Design notes: a nanobody against a copper-binding protein of the plastocyanin/azurin family

The target is a plastocyanin/azurin family copper-binding protein from Aliamphritea.

Target sequence: MKISLMLVVVMGLAGVNSFAQEYEIGQKNKEFTVKELTVRVGDKMTFTNQDPFFHNIYSLSESQSFDLGSYPKGNQRSVVAEKPGTLTVECAIHPNMQMTIHVEE

Starting nanobody, the first template, with residues numbered sequentially along the chain: QVQLVESGGGLVQPGRSLRLSCAASGYTLSSKYVAWYRQAPGKQRELVASIFKLPIINYADSVKGRFTISRDNGKNTVYLQMNSLKPEDTAVYYCNVGDDDYWGQGTQVTVSS

Every structure and every binding outcome below is computed; none has been measured.

The first round makes the mutation I to T at position 57, in CDR2. In the template, I57 has no lasting contact with the target. It is through this exchange that the binder is modified, and its predicted affinity for the target holds steady, so the template stays. T57 finds no target contact either. Nearby, the binder's Y33 now rests against the target's N56 and S70, while the binder's I56 loses its hold on Y58. The likely reason for the flat result is that position 57 does not face the target, so swapping a greasy side chain for a small polar one matters little.

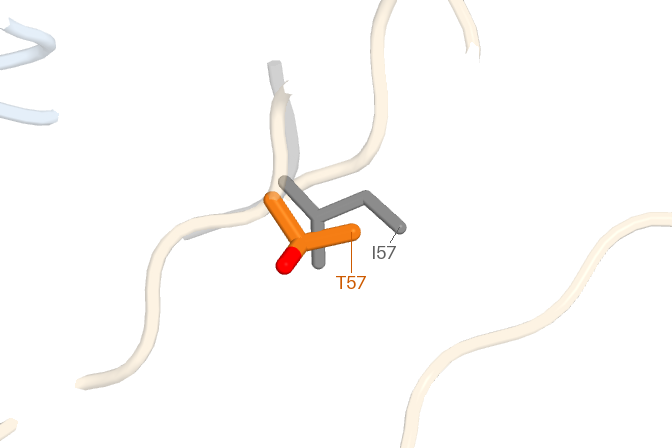
I to T at position 57, with the old side chain in gray and the new one in orange; no target residue is close enough to be drawn. Here and below, any dashes link polar atoms that lie close in one sampled model; a bond that most other predictions lack is treated as absent in the text.

The next round is Y to H at position 33, in CDR1. Y33 hydrogen-bonds to the target's S70 and lies against A92 and I93. Binding outlook for this mutation: likely negative, and strongly so. The template is kept. The model cannot settle on a trustworthy placement for the variant, so there are no new contacts to read. Histidine has a smaller ring and no hydroxyl, but whether that is the cause remains open.

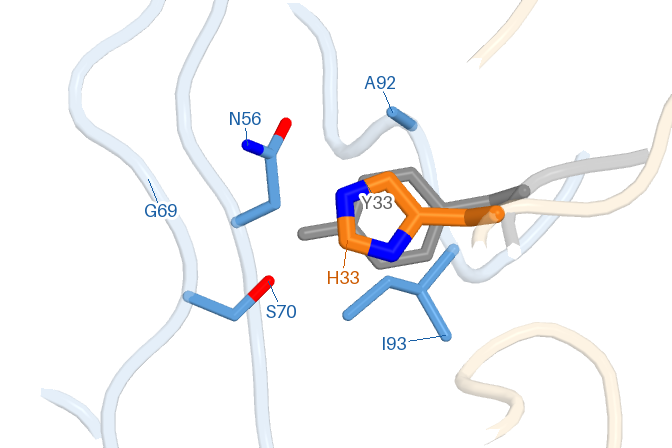
Y to H at position 33, drawn with target residues N56, G69, S70, A92 and I93.

Position 33 comes up again, this time with Y to L. The old residue is the same Y33, bonded to S70 and resting on A92 and I93. Re: Y to L on this binder, it is predicted to bind the target much more loosely, and the template does not change. Again no reliable pose emerges. Leucine is greasy but has no ring, and its side chain cannot hydrogen-bond; without a pose, neither difference can be blamed with certainty.

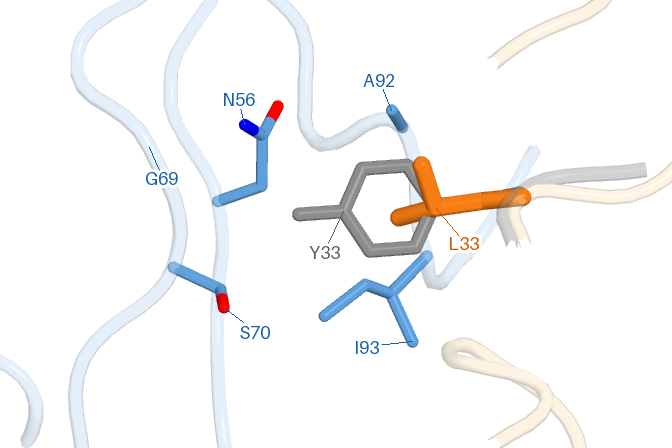
Y to L at position 33, with the variant laid onto the earlier design's pose and target residues N56, G69, S70, A92 and I93 drawn.

The following round is N to I at position 58, in CDR2. N58 hydrogen-bonds to the backbone of the target's D67 and touches D67 itself. On the target, this mutation is a probable wash, and the template stands. The binder shifts in its modelled pose. I58 nestles against Y58, L60, F66 and D67, and Y33 trades its bond to S70 for bonds to N56 and D67, while Y37 lets go of F54 and S70. A fair inference is that new greasy contact makes up for the lost hydrogen bonds.

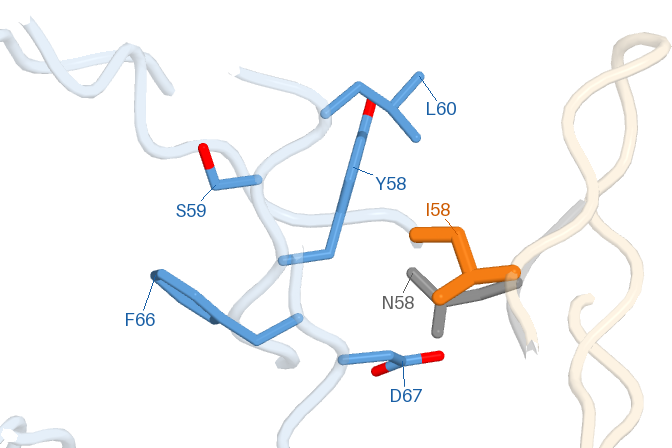
N to I at position 58, with the old binder laid onto the new pose and target residues Y58, S59, L60, F66 and D67 drawn.

Now K to Y at position 53, also in CDR2. K53 only grazes the target's Y58 and L60. It is through K to Y that the binder is modified, and its affinity for the target is predicted to fall steeply. The template remains as it was. The variant yields no dependable pose. The mutation replaces a flexible, charged chain with a bulky, rigid ring, which may fit poorly here, but there are no contacts to confirm it.

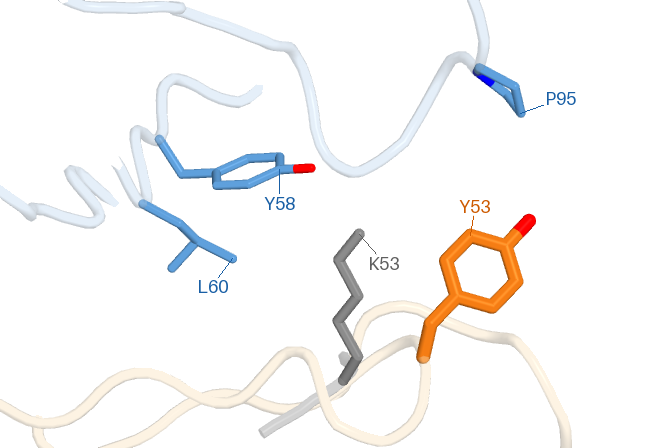
K to Y at position 53, drawn with target residues Y58, L60 and P95.

Position 58 returns with N to R. The template's N58 still holds the backbone of D67 by a hydrogen bond and touches D67. Binding outlook: likely neutral, with no change of template. R58 keeps the bond to the D67 backbone and extends its contact to L68 and G69. Arginine is longer than asparagine, which probably explains the wider reach, yet that reach brings no predicted gain.

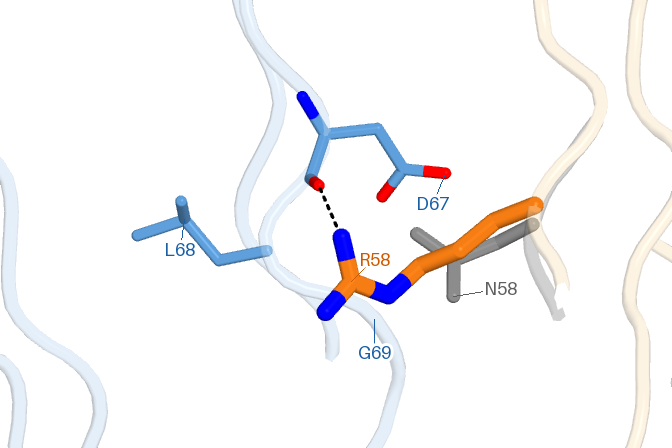
N to R at position 58, drawn with target residues D67, L68 and G69.

The same position is then changed from N to H. The starting point is again N58, with its hydrogen bond to the D67 backbone and its contact with D67. Re: N to H on this binder, it is predicted to bind the target more tightly, a plain gain, and H58 is carried forward into the template. H58 keeps the backbone bond and also lies against D67, L68 and G69. These are the same contacts R58 makes, so they do not explain why histidine comes out ahead; its smaller, less flexible side chain may be part of the answer.

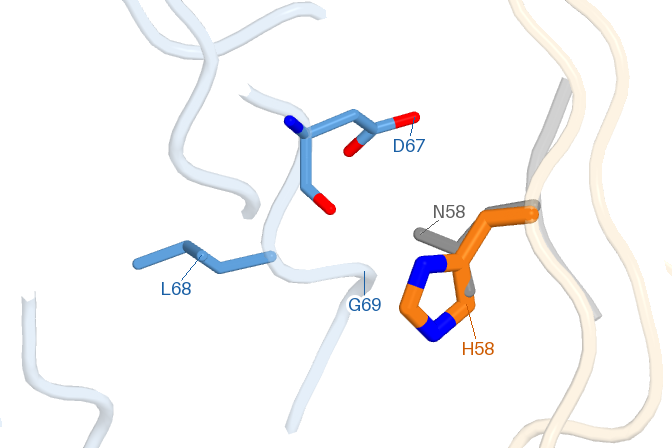
N to H at position 58, drawn with target residues D67, L68 and G69.

On the template with H58, the next mutation is I to V at position 56, in CDR2. I56 sits against the target's L60 and D67. On the target, this is a probable wash, and the template is unchanged. V56 touches L60 and D67 and also Y58, while the salt bridge between the binder's D99 and the target's K30 disappears. Valine is slightly smaller but just as greasy, which probably lets it stand in for isoleucine.

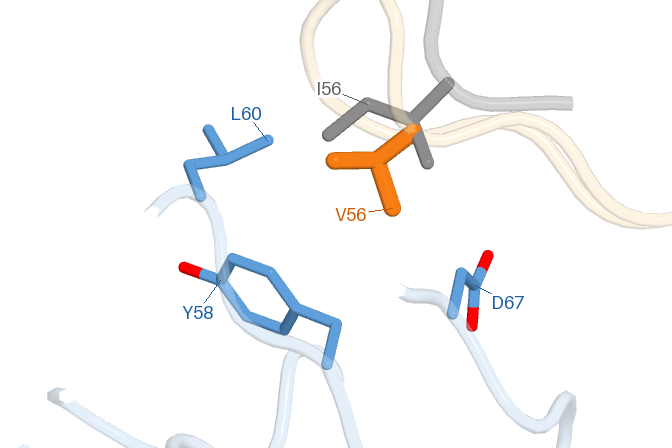
I to V at position 56, drawn with target residues Y58, L60 and D67.

This round makes D to L at position 99, in CDR3. D99 forms a salt bridge with the target's K30. It is through D to L that the binder is modified, and its predicted affinity for the target holds steady; the template stays. L99 skims I93, H94 and P95, and the charge pairing is gone. Y33 meanwhile leans on N56 and its side chain bonds to the backbone of S70. The salt bridge is probably not worth much by itself in this model.

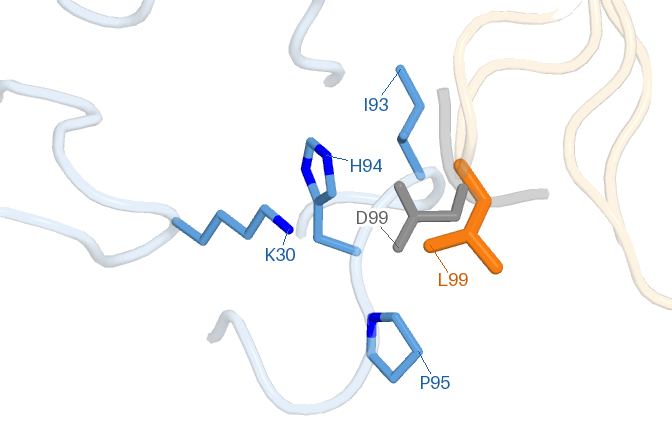
D to L at position 99, drawn with target residues K30, I93, H94 and P95.

Next is F to W at position 52, in CDR2. F52 lies against the target's Y58 and A92. Binding outlook: likely negative, by a wide margin, and the template is retained. No believable pose is found for the variant. Tryptophan is aromatic like phenylalanine but larger, so crowding is a reasonable suspicion, though there is no pose to test it against.

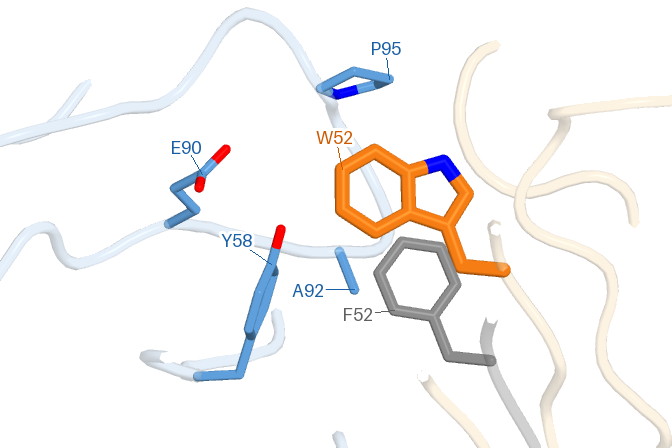
F to W at position 52, drawn with target residues Y58, E90, A92 and P95.

The mutation that follows is G to P at position 98, in CDR3. G98 has only a light touch on the target's I93. Re: G to P on this binder, it is predicted to bind the target much more loosely, so the template holds. P98 actually makes firmer contact with I93, and Y33 gains contact with N56 and a bond to the backbone of S70, but D99 loses its salt bridge with K30. The contacts do not account for so large a drop. Proline is far more rigid than glycine, and that may disturb the loop.

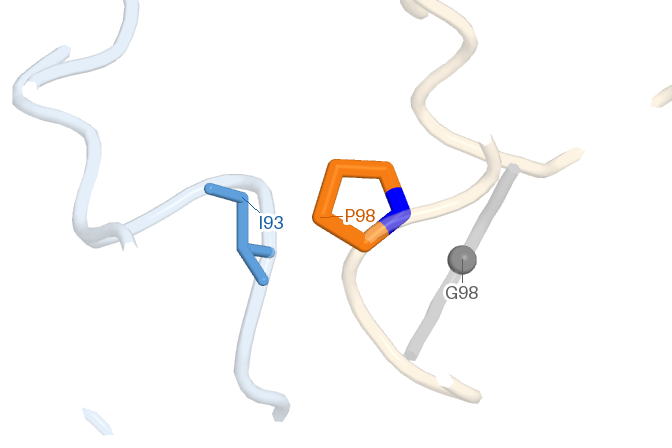
G to P at position 98, with the old binder laid onto the new pose and target residue I93 drawn.

Position 33 is revisited with Y to A. Y33 is bonded to S70 and rests on A92 and I93, as before. On the target, this mutation is a probable wash, and the template keeps Y33. The modelled pose moves. A33 touches I93 and P95, L47 reaches F54 but leaves G69, F52 meets P95, I56 meets A92, and Y37 gives up F54 and S70. The shift presumably lets neighbouring residues cover for the missing ring. It also means that losing tyrosine's contacts is not enough to explain the steep drops with histidine and leucine.

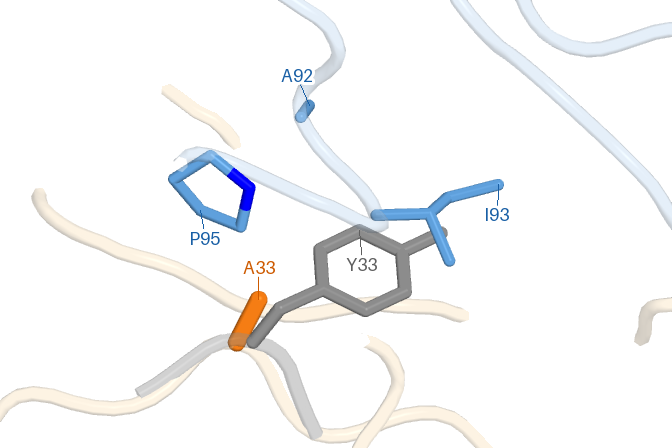
Y to A at position 33, with the old binder laid onto the new pose and target residues A92, I93 and P95 drawn.

In CDR3, the next round tries D to Q at position 100. In the current template, D100 has no lasting contact with the target. It is through D to Q that the binder is modified, and its predicted affinity for the target is unchanged, as is the template. Q100 makes no steady contact either, and the neighbouring D99 loses its salt bridge with K30. Removing a charge that touches nothing probably costs little.

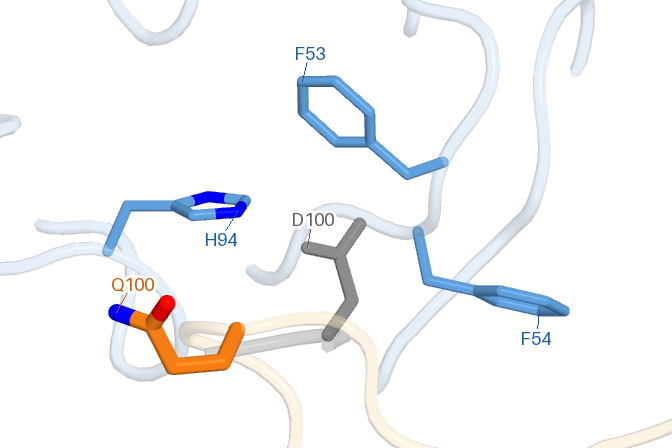
D to Q at position 100, drawn with target residues F53, F54 and H94.

Position 98 is tried again, now with G to E. G98 still just brushes I93. Binding outlook: likely neutral, and the template is not replaced. E98 settles against P95. The salt bridge to K30 passes from D99 to D100, which also hydrogen-bonds to H94. One acidic residue seems to cover for the other, and since glutamate is tolerated, the trouble with proline probably lies in proline itself rather than in losing glycine.

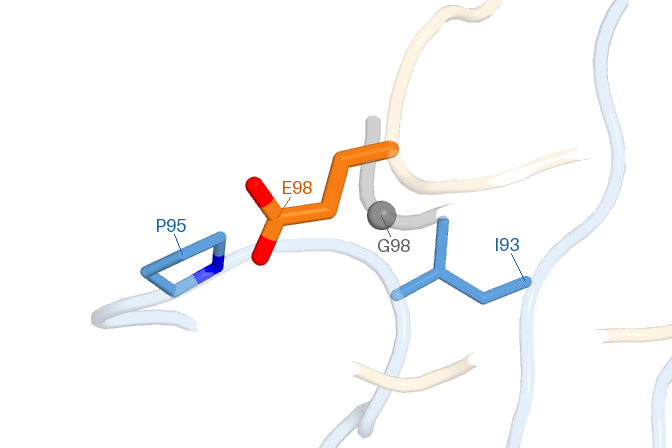
G to E at position 98, drawn with target residues I93 and P95.

The next mutation is K to Y at position 32, in CDR1. K32 has no steady contact with the target. Re: K to Y on this binder, it is predicted to bind the target more tightly, again a plain gain, and Y32 joins H58 in the template. Y32 makes no steady target contact either, so the contacts leave the gain unexplained. The mutation removes a positive charge and adds an aromatic ring, and any benefit would have to be indirect.

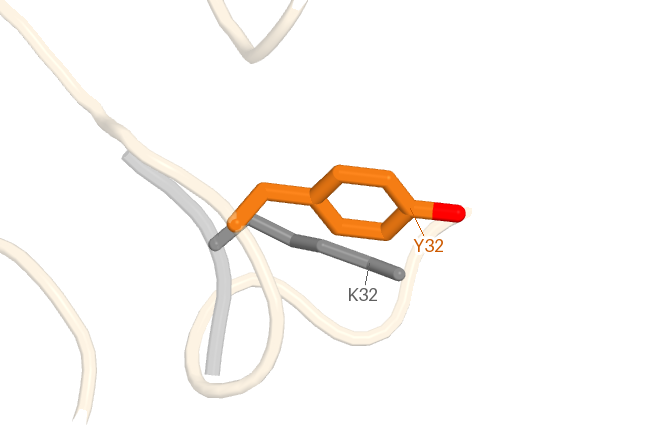
K to Y at position 32; no target residue is close enough to be drawn.

With Y32 and H58 in place, Y to N is tried at position 33. Y33 bonds to S70 and now touches S70 as well as A92 and I93. On the target, this is a probable impairment, and a severe one; the template stays. The model offers no pose worth trusting. Asparagine is polar but small and has no ring, and the reason for the drop cannot be read from contacts.

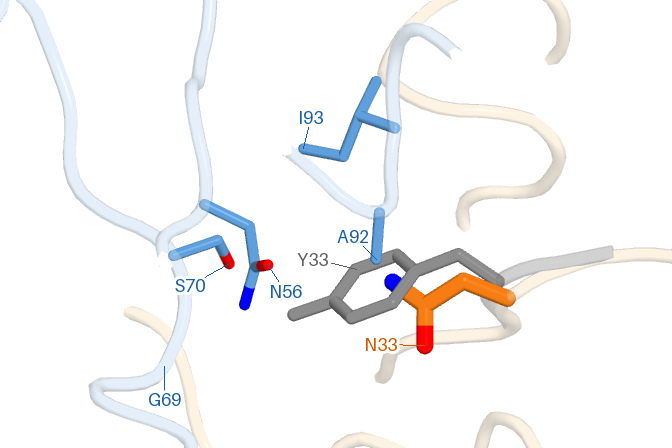
Y to N at position 33, with the variant laid onto the earlier design's pose and target residues N56, G69, S70, A92 and I93 drawn.

Y to S follows at position 33, replacing the same Y33 with its bond to S70 and its contacts with S70, A92 and I93. It is through Y to S that the binder is modified, and its affinity for the target is predicted to fall heavily. The template is untouched. Once more the pose is unreliable. Serine keeps a hydroxyl but loses the ring, so a hydroxyl alone does not appear to be enough.

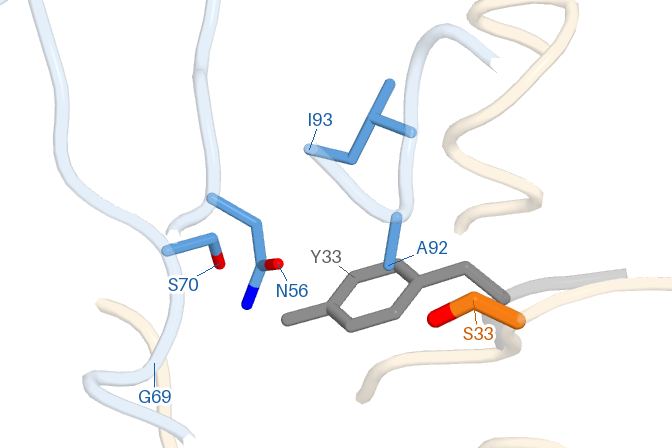
Y to S at position 33, with the variant laid onto the earlier design's pose and target residues N56, G69, S70, A92 and I93 drawn.

Position 52 is taken up again with F to I. F52 rests on Y58 and A92. Binding outlook: likely negative, and strongly so, which leaves the template in place. I52 still reaches both Y58 and A92, but I56 loses Y58, and D99 loses its hydrogen bond and contact with H94. Isoleucine is greasy but smaller and not aromatic, so it probably supports this patch less well.

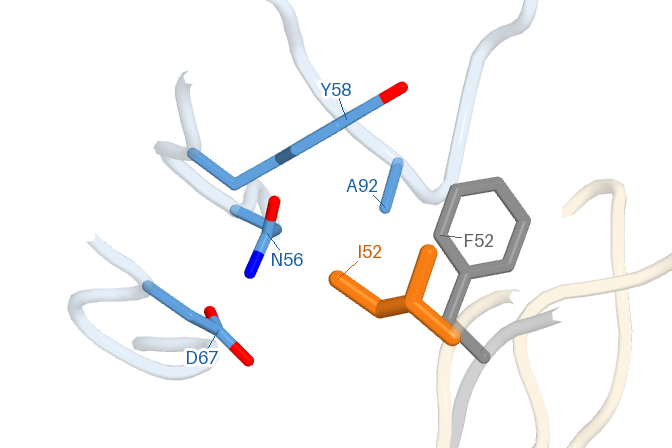
F to I at position 52, drawn with target residues N56, Y58, D67 and A92.

The round after that is I to L at position 56. I56 touches the target's Y58, L60 and D67. Re: I to L on this binder, it is predicted to bind the target more tightly, a plain gain, and L56 enters the template. L56 meets the same three residues, while K53 now lies against Y58 and P55 against L60. Leucine is as greasy as isoleucine but branches differently, which may let its neighbours settle closer.

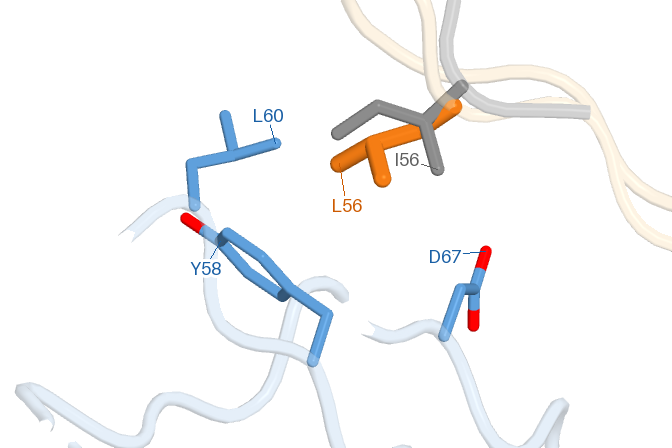
I to L at position 56, drawn with target residues Y58, L60 and D67.

That template is the best design overall. It carries K to Y at position 32, I to L at position 56 and N to H at position 58, and it is predicted to bind far better than the starting nanobody.

Final sequence: QVQLVESGGGLVQPGRSLRLSCAASGYTLSSYYVAWYRQAPGKQRELVASIFKLPLIHYADSVKGRFTISRDNGKNTVYLQMNSLKPEDTAVYYCNVGDDDYWGQGTQVTVSS

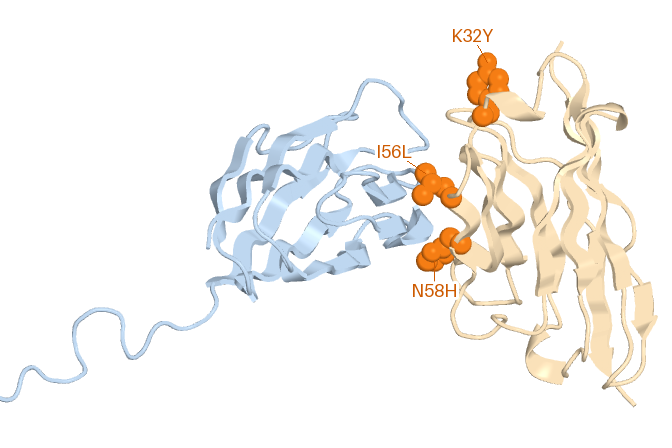
The whole final complex, with the target in pale blue, the binder in pale orange and the side chains that differ from the start shown as orange spheres.

For this target, the predictions favor a binder whose CDR2 lies on the patch formed by Y58, L60, D67 and A92. Position 52 wants phenylalanine: tryptophan and isoleucine both do much worse. Position 56 wants a greasy side chain, with leucine ahead of isoleucine and valine. Position 58 does best with histidine, which bonds to the D67 backbone, though asparagine, arginine and isoleucine remain usable. Position 53 is best left as lysine rather than tyrosine.

In CDR1, tyrosine at position 33 is the safest choice, bonding to S70 and covering A92 and I93. Histidine, leucine, asparagine and serine are all predicted to be costly there; alanine is tolerated, but with a shifted pose. Tyrosine at position 32 helps for reasons the contacts do not show.

In CDR3, an acidic residue facing K30 looks optional, since several variants lose the D99 salt bridge at no predicted cost. Proline at position 98 is to be avoided, while glutamate is acceptable there. Positions 57 and 100 tolerate the changes tried. The framework residues Y37, R45 and W103 rest on F54, and L47 on G69 and S70; none was varied, so their contacts are a reason to keep them rather than proof that they are needed.